Substitutions in a nanobody designed against a monooxygenase

Target monooxygenase: MPQDGPNVDVEIDPAHFRDVLGNYPTGVCVITASHASNGAVGIVVGSFGSVSLDPPLVAFYIGKGSGSWPQVRECGQFCVNVLGEDQLDLCGRIASRREDKFHDVAHRLTENGMPVLDDVVAYIECAIDAEIDAGDHFIVLGRVINLTTERDVGPLLFFRGGYGRFKELDE

Starting nanobody, numbered sequentially along the chain: EVQLVESGGGLVQTGGSLRLSCTASGSIFSLMWLGWYRQVPGTQYELVAGISVRGGTNYEDSVKGRFTISRDNAKNTLYLQMNSLKPEDTGMYYCAGGYDPDVERSWGQGTQVTVSS

In silico complex, binder last:
């Protein structure tokens, strides 16, 4: 057991943790897959990011309590849908626990059989590369097989417990 | 997890008012983004109004000036004041909220609002 490192036995209040981490802004994405038994499934994440150019890797984090992640895992592949500033309604629908949440969601299937949501900013098609145990979450690595920009609109952002728009600096 | 319970729906005449309430269980209500959604059965859910942790609000264009969203963190309660109601405001109204995009939001069971001609 290492004894020379920083003290890692400090208890952190979960509410304080969430409050402080909220100062780091994120985009908002929907992870989609086409499940053999359940059709299209989707998961909202704010934790999406680029990892590597060679090989081309991306990542997101997902809670172990997610009901939808096991369905995506079974597909072995997923699409990342980057939401635009005008898609807060779509974000809320997909974030719902309702079983009919995807029924009315406009989408198409790619040649790889992955759902792409209508009117997103961009989408990234991935094969699952790794699922890494990280406390109460998994870190999911995706190997990128195709990606495309779809619309020239600003992203939906999440910052300090609120949804917002990107505004460029400068006048 | 947070439990959300809506109340205050009912039948009202055109031009009337209703106040919806949504009560939450849990000590971290004040750290949640909160919103009201509505749906006519067989249609998509529509975000009617949202309120951030810091009190910033957003409204669907068709309700601006008629609806007011507010929160009382001491009572763990979200409100929607609906004035000048129209028949097109008829639907099932749900409250929903969450701490961040990575966690599935909590949704209530809904409360019916019916606006008669």
């Amino acid at each position: 057991m290492p004894q020379d490192g920083p003290n890692v036995d400090v208890e952190i209040d979960p509410a304080h943790f969430r409050d402080v981490l909220g100062n780091y802004p994120t985009g908002v994405c929907v992870i989609t897959a086409s499940h053999a038994s359940n059709g299209a499934v989707g998961i909202v994440v704010g934790s999406f990011g680029s990892v590597s150019l060679d090989p081309p890797l991306v990542a997101f984090y997902i809670g172990k309590g997610s009901g939808s992640w096991p369905q995506v895992r079974e597909c072995g592949q997923f699409c990342v849908n980057v939401l635009g500033e005008d898609q807060l309604d779509l974000c809320g629908r997909i974030a719902s626990r309702r079983e009919d949440k995807f029924h009315d969601v406009a989408h198409r299937l790619t040649e790889n059989g992955m759902p792409v949501l209508d009117d997103v900013v961009a989408y990234i098609e991935c094969a699952i590369d790794a699922e890494i145990d990280a406390g109460d979450h998994f870190i999911v690595l995706g190997r990128v097989i195709n990606l495309t920009t779809e619309r020239d609109v600003g992203p939906l952002l999440f910052f300090r417990g609120g949804y917002g728009r990107f505004k460029e600096l400068d006048e | 997890e947070v439990q959300l319970v809506e109340s205050g729906g009912g039948l009202v005449q055109t031009g009337g008012s209703l106040r919806l309430s949504c009560t939450a269980s849990g000590s971290i209500f004040s750290l949640m983004w909160l919103g009201w959604y509505r749906q006519v059965p067989g249609t998509q859910y529509e975000l009617v109004a949202g309120i951030s942790v810091r009190g910033g609000t957003n409204y669907e264009d068709s309700v601006k000036g008629r609806f007011t969203i507010s929160r009382d963190n001491a009572k763990n309660t979200l409100y929607l004041q609906m004035n000048s109601l129209k028949p097109e405001d008829t639907g099932m109204y749900y409250c929903a909220g969450g701490y961040d995009p990575d966690v599935e939001r909590s949704w209530g069971q809904g409360t019916q609002v019916t606006v008669s001609s």

All structures and outcomes here come from computational prediction, and real binding may differ.

Step 1 combines Ile28→Thr in CDR1 with Tyr99→Arg and Glu104→Ile in CDR3, and the variant ranks far lower than the starting design. It has no reliable predicted placement on the target. The original Ile28 only grazes target Ala15, whereas Tyr99 rests against target Arg18 and Glu104 forms a salt bridge with target Arg97. Losing that bridge or putting a positive charge near Arg18 could each be costly, but the effects cannot be separated.

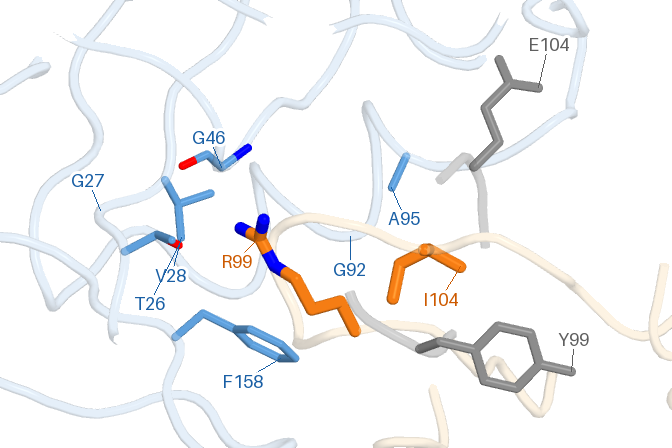
Tyr99→Arg and Glu104→Ile overlaid on the earlier pose, with target Val28, Gly46, Ala95 and Phe158; old side chains are gray, new ones orange and target residues blue. Each close-up shows one of several predicted models, with close polar atoms joined by dashes; the text follows the consensus of the predictions, so the two can differ.

Step 2, Asp102→Leu in CDR3, ranks far lower and leaves the binding mode uncertain. Asp102 lies against target Val45 and Gly46 and hydrogen-bonds to the backbone of Gly46 and Ser47. A leucine side chain cannot make such bonds, which probably explains the drop.

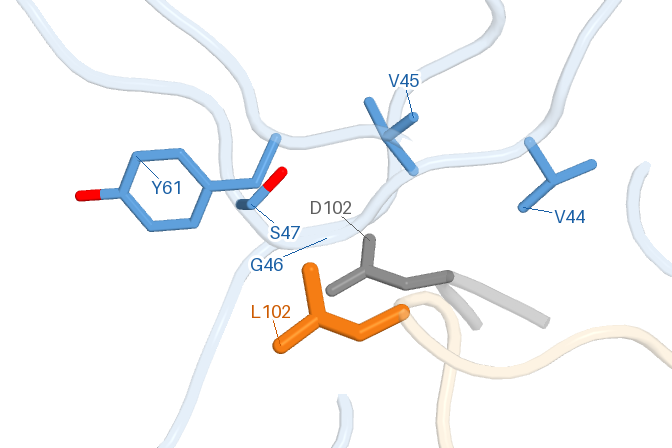
Asp102→Leu with target Val45, Gly46 and Ser47.

Step 3 joins Trp33→Glu in CDR1 to Pro101→Leu and Asp102→Pro in CDR3. The ranking falls sharply, and no dependable pose emerges. The substitutions remove the tryptophan's contact with target Tyr163, the proline that sits against target Gly46 and Phe158, and the aspartate's hydrogen bonds. Any of these losses might contribute.

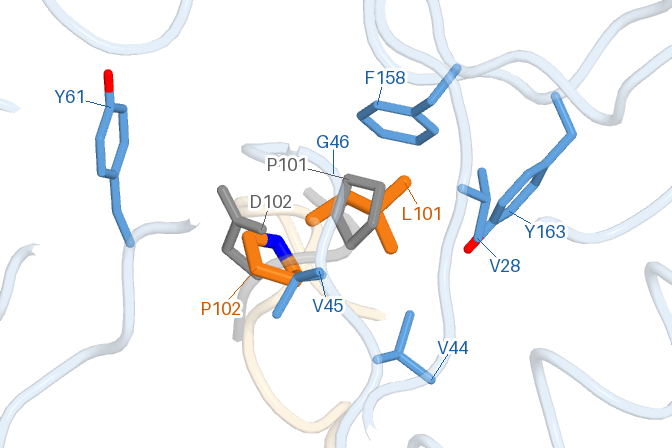
Asp102→Pro and Pro101→Leu with target Val45, Gly46 and Phe158.

In step 4, Asn58→Ser in CDR2 with Tyr99→His and Arg105→Lys in CDR3 ranks lower. Ser58 gives up a marginal contact with target Leu88, and binder Asp102 no longer packs against target Gly46. However, His99 stays against target Arg18 and adds a hydrogen bond, while Lys105 keeps the arginine's contact with target Ala95 and its bond to Tyr163. These small changes do not clearly explain the decline.

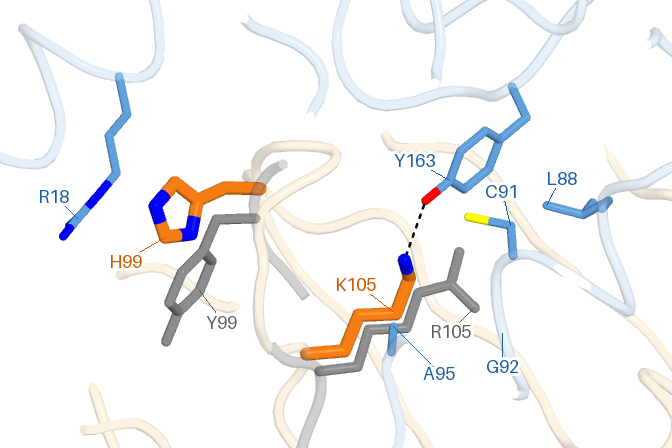
Arg105→Lys and Tyr99→His with target Arg18, Ala95 and Tyr163.

Step 5, Arg105→Phe, ranks higher and replaces the starting design as the current lead. The arginine's hydrogen bond to target Tyr163 is lost, but the phenylalanine covers target Gly92 as well as Ala95, and its backbone bonds to that of Ala95. These small residues leave a shallow patch on their helix, which likely suits a flat ring better than a flexible, charged chain.

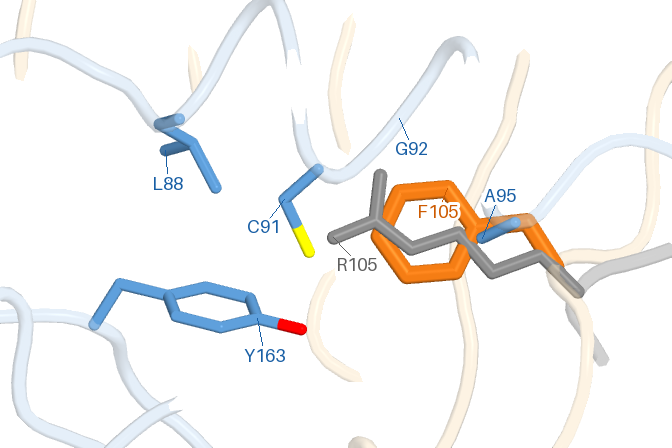
Arg105→Phe with target Gly92, Ala95 and Tyr163.

With Asp100→His in CDR3, step 6 leaves the ranking about level. Histidine packs against target Phe158, which the aspartate only brushes, but binder Asp102 loses its packing on target Gly46. The two changes may offset each other, and the substitution is not kept.

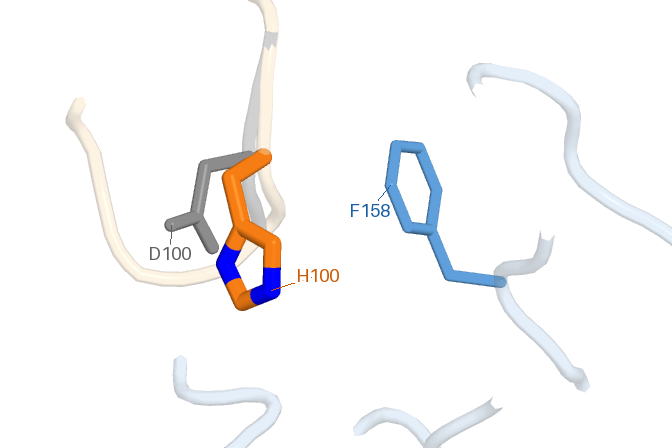
Asp100→His with target Phe158.

Step 7 tests Leu31→Phe in CDR1 and ranks about the same as the current lead. Both side chains rest on target Ala15, so the larger ring finds no new partner. Leu31 stays.

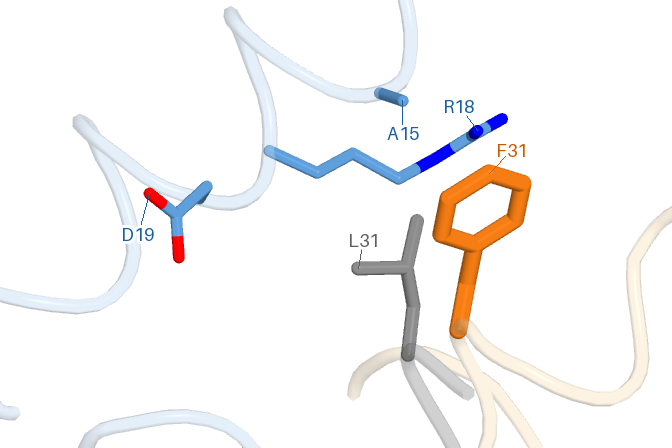
Leu31→Phe with target Ala15, Arg18 and Asp19.

Step 8 combines Arg54→Pro in CDR2 with Asp100→Tyr and Phe105→Leu, and ranks lower. Pro54 removes a positive charge near target Arg160, along with most of the contact there. Tyr100 reaches target Leu21 and Gly22 and bonds to Arg18 through its backbone, while Leu105 retains packing only on target Ala95. Nearby, binder Pro101 leaves target Gly46 and Phe158, Asp102 trades target Val45 for a bond to His137, and Val103 meets Gly46. The gains apparently fail to cover the losses.

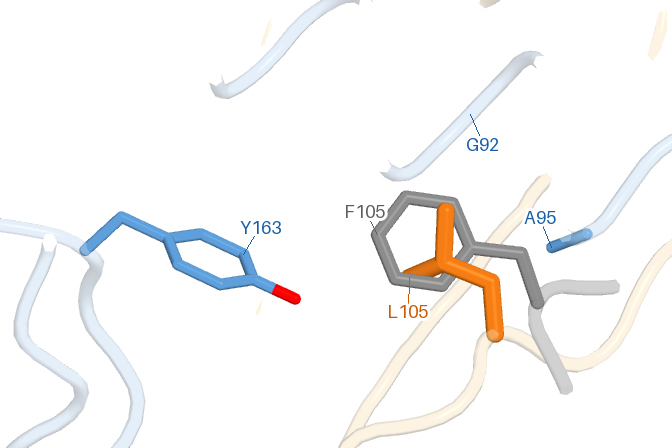
Phe105→Leu with target Gly92, Ala95 and Tyr163.

Trp33→Leu, Tyr99→Ala and Pro101→Leu make up step 9, which also ranks lower. Leu33 still touches target Tyr163, and Ala99 touches target Arg18 without the tyrosine's hydrogen bond. Leu101 contacts target Val44, Phe158 and Tyr163, and binder Asp100 gains a salt bridge with Arg18. Binder Asp102, however, shifts to target Ile62, losing Val45 and its bond to Gly46. That displacement and the removal of two aromatic rings are plausible costs.

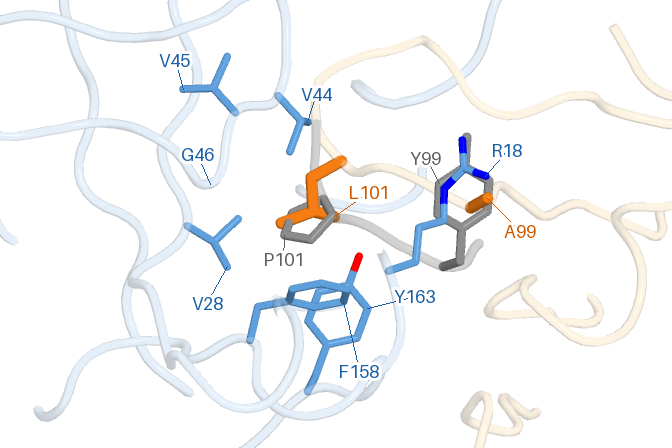
Pro101→Leu and Tyr99→Ala with target Arg18, Val44, Phe158 and Tyr163.

Step 10 pairs Arg54→Pro and Asp100→Tyr with Tyr99→Phe, and the result ranks below the current lead. The pose shifts, Pro54 hardly reaches target Arg160, and Phe99 remains against target Arg18 without a hydrogen bond. Tyr100 spreads over target Leu21, Gly22 and Phe158, but binder Pro101 again leaves Gly46 and Phe158, and framework Gln44 loses its packing on target Arg93. The pair shared with step 8 is suspect, although neither member is tested alone.

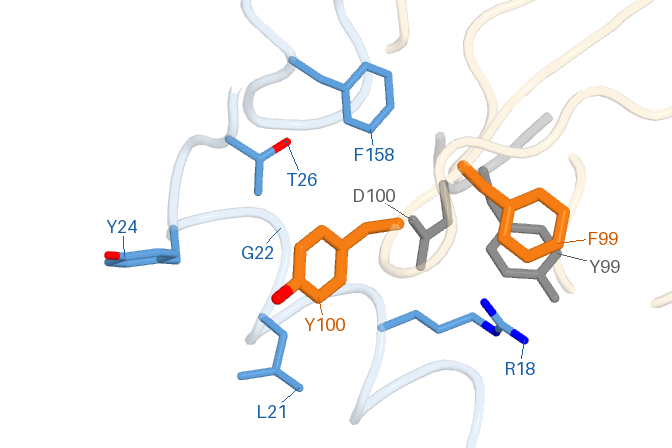
Asp100→Tyr and Tyr99→Phe with target Arg18, Leu21, Gly22 and Phe158.

A lower ranking follows Ser52→Ala and Val53→Ile in CDR2 with Pro101→Ala in step 11. Ala52, like the serine, only skims target Gly161 and Gly162. Ile53 preserves the backbone bond to Gly161 and adds contact with target Arg160. Ala101 keeps target Phe158 but loses Gly46, and without the proline ring CDR3 may be less firmly shaped.

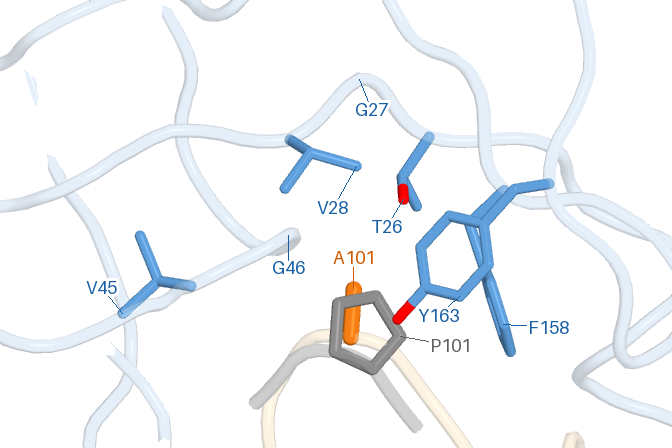
Pro101→Ala with target Gly46 and Phe158.

Step 12 makes Trp33→Glu alone and ranks far lower, with no trustworthy pose. A broad ring against target Tyr163 gives way to a carboxylate, which is probably costly to bury beside an aromatic surface. This substitution would be enough to account for the drop in step 3.

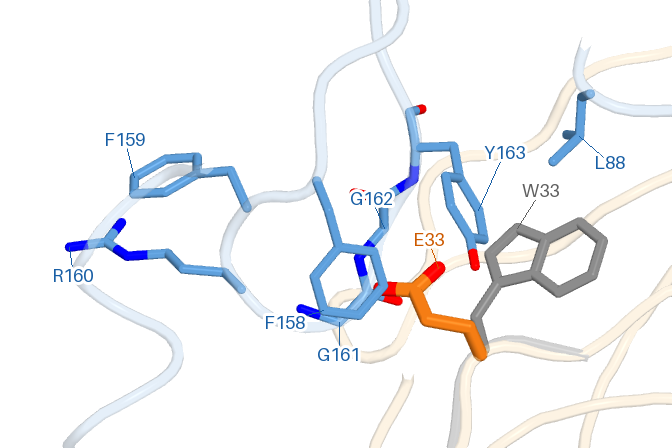
Trp33→Glu overlaid on the earlier pose, with target Phe158, Gly161 and Tyr163.

Step 13 introduces Val53→Lys in CDR2 with Gly98→Val and Phe105→Tyr in CDR3; it ranks higher and becomes the current lead. Lys53 keeps the backbone bond to target Gly161, lies along Arg160 and forms a salt bridge with target Asp19. Val98 packs against target Phe158, where glycine had no consistent contact. Tyr105 still covers target Gly92 and Ala95, exchanging the backbone bond to Ala95 for a hydrogen bond to Tyr163. All three are carried forward, though their individual contributions are unknown.

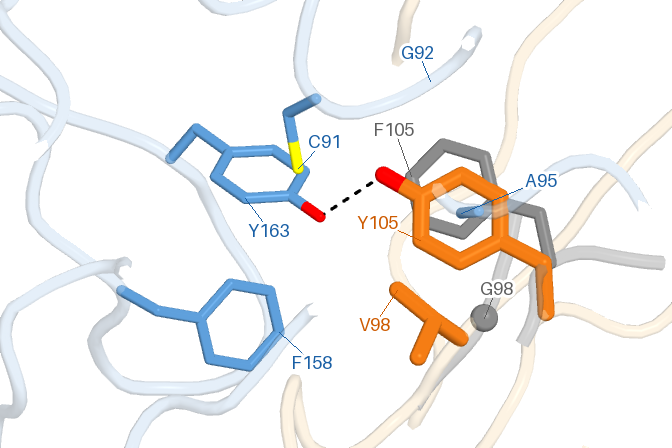
Phe105→Tyr and Gly98→Val with target Gly92, Ala95, Phe158 and Tyr163.

Step 14, Val103→Leu in CDR3, ranks higher and gives a new current lead. The valine has no regular partner, whereas the longer leucine reaches target Val28, Gly46 and Phe158, likely filling a hydrophobic recess. The loop adjusts around it. Binder Pro101 gives up Gly46 and Phe158, and Tyr99 loses its bond to target Arg18, while Asp100 bonds to Arg18 through its backbone and packs against target Gly22 and Phe158.

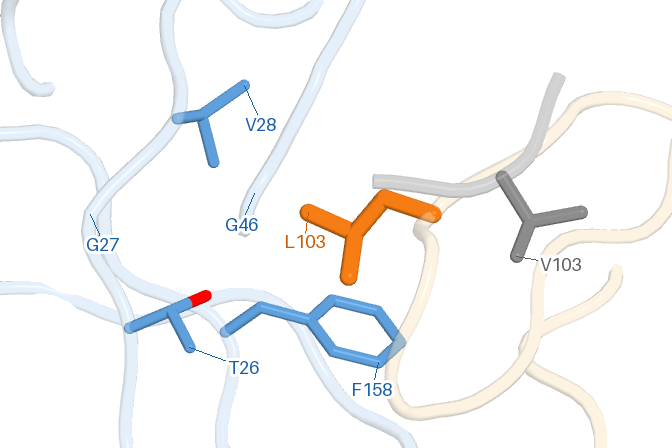
Val103→Leu with target Val28, Gly46 and Phe158, the old binder overlaid on the new pose.

In step 15, Tyr105→Asn ranks far lower. The tyrosine spans target Cys91, Gly92 and Ala95 and bonds to Tyr163, but asparagine touches only Ala95. The loss spreads: binder Asp100 no longer bonds to target Arg18, Pro101 leaves target Leu21, and Trp107 leaves target Gly92. The ring therefore appears to help seat the whole loop.

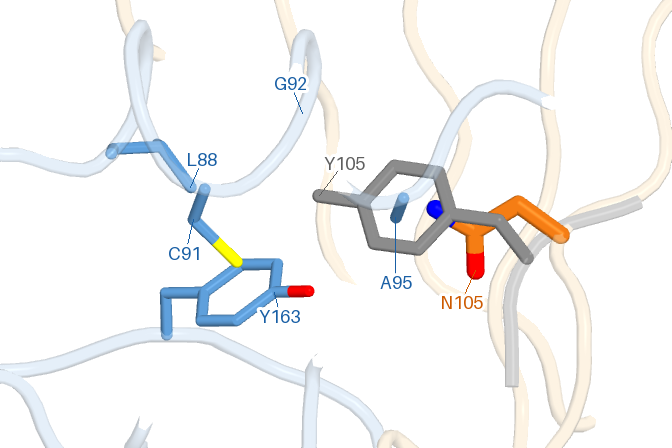
Tyr105→Asn with target Cys91, Gly92, Ala95 and Tyr163.

The best design overall is that of step 14, carrying Val53→Lys, Gly98→Val, Val103→Leu and Arg105→Tyr. It ranks far higher than the start, and its interface is predicted with confidence.

Final sequence: EVQLVESGGGLVQTGGSLRLSCTASGSIFSLMWLGWYRQVPGTQYELVAGISKRGGTNYEDSVKGRFTISRDNAKNTLYLQMNSLKPEDTGMYYCAGVYDPDLEYSWGQGTQVTVSS

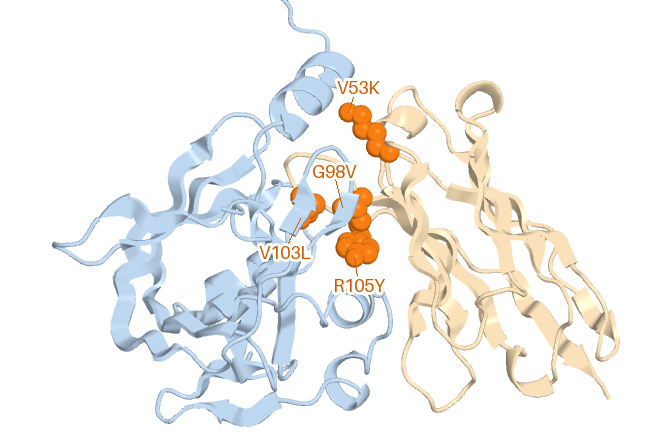
The final complex, with the target in pale blue, the binder in pale orange and side chains that differ from the start as orange spheres.

Against this target, the predictions favor hydrophobic cover of Phe158 and the Gly92–Ala95 helix patch. Single substitutions support an aromatic ring at binder position 105, leucine at 103 to reach target Val28, Gly46 and Phe158, and keeping tryptophan at 33 against target Tyr163. Aspartate is preferred to leucine at 102, where it bonds first to the target backbone and, in the final design, to target His137. Lys53, paired with target Asp19, and Val98, against Phe158, are supported only jointly with Tyr105. Framework Tyr37, Gln44, Tyr45, Leu47 and Trp107 also hold the target around Leu88–Arg98, but remain untested.

The predictions disfavor glutamate at binder position 33, leucine at 102 and a small polar side chain at 105, while added rings at 31 and 100 show no benefit. Every variant replacing Arg54, Tyr99 or Pro101 ranks lower, but always alongside other substitutions, so the case for keeping these three is tentative.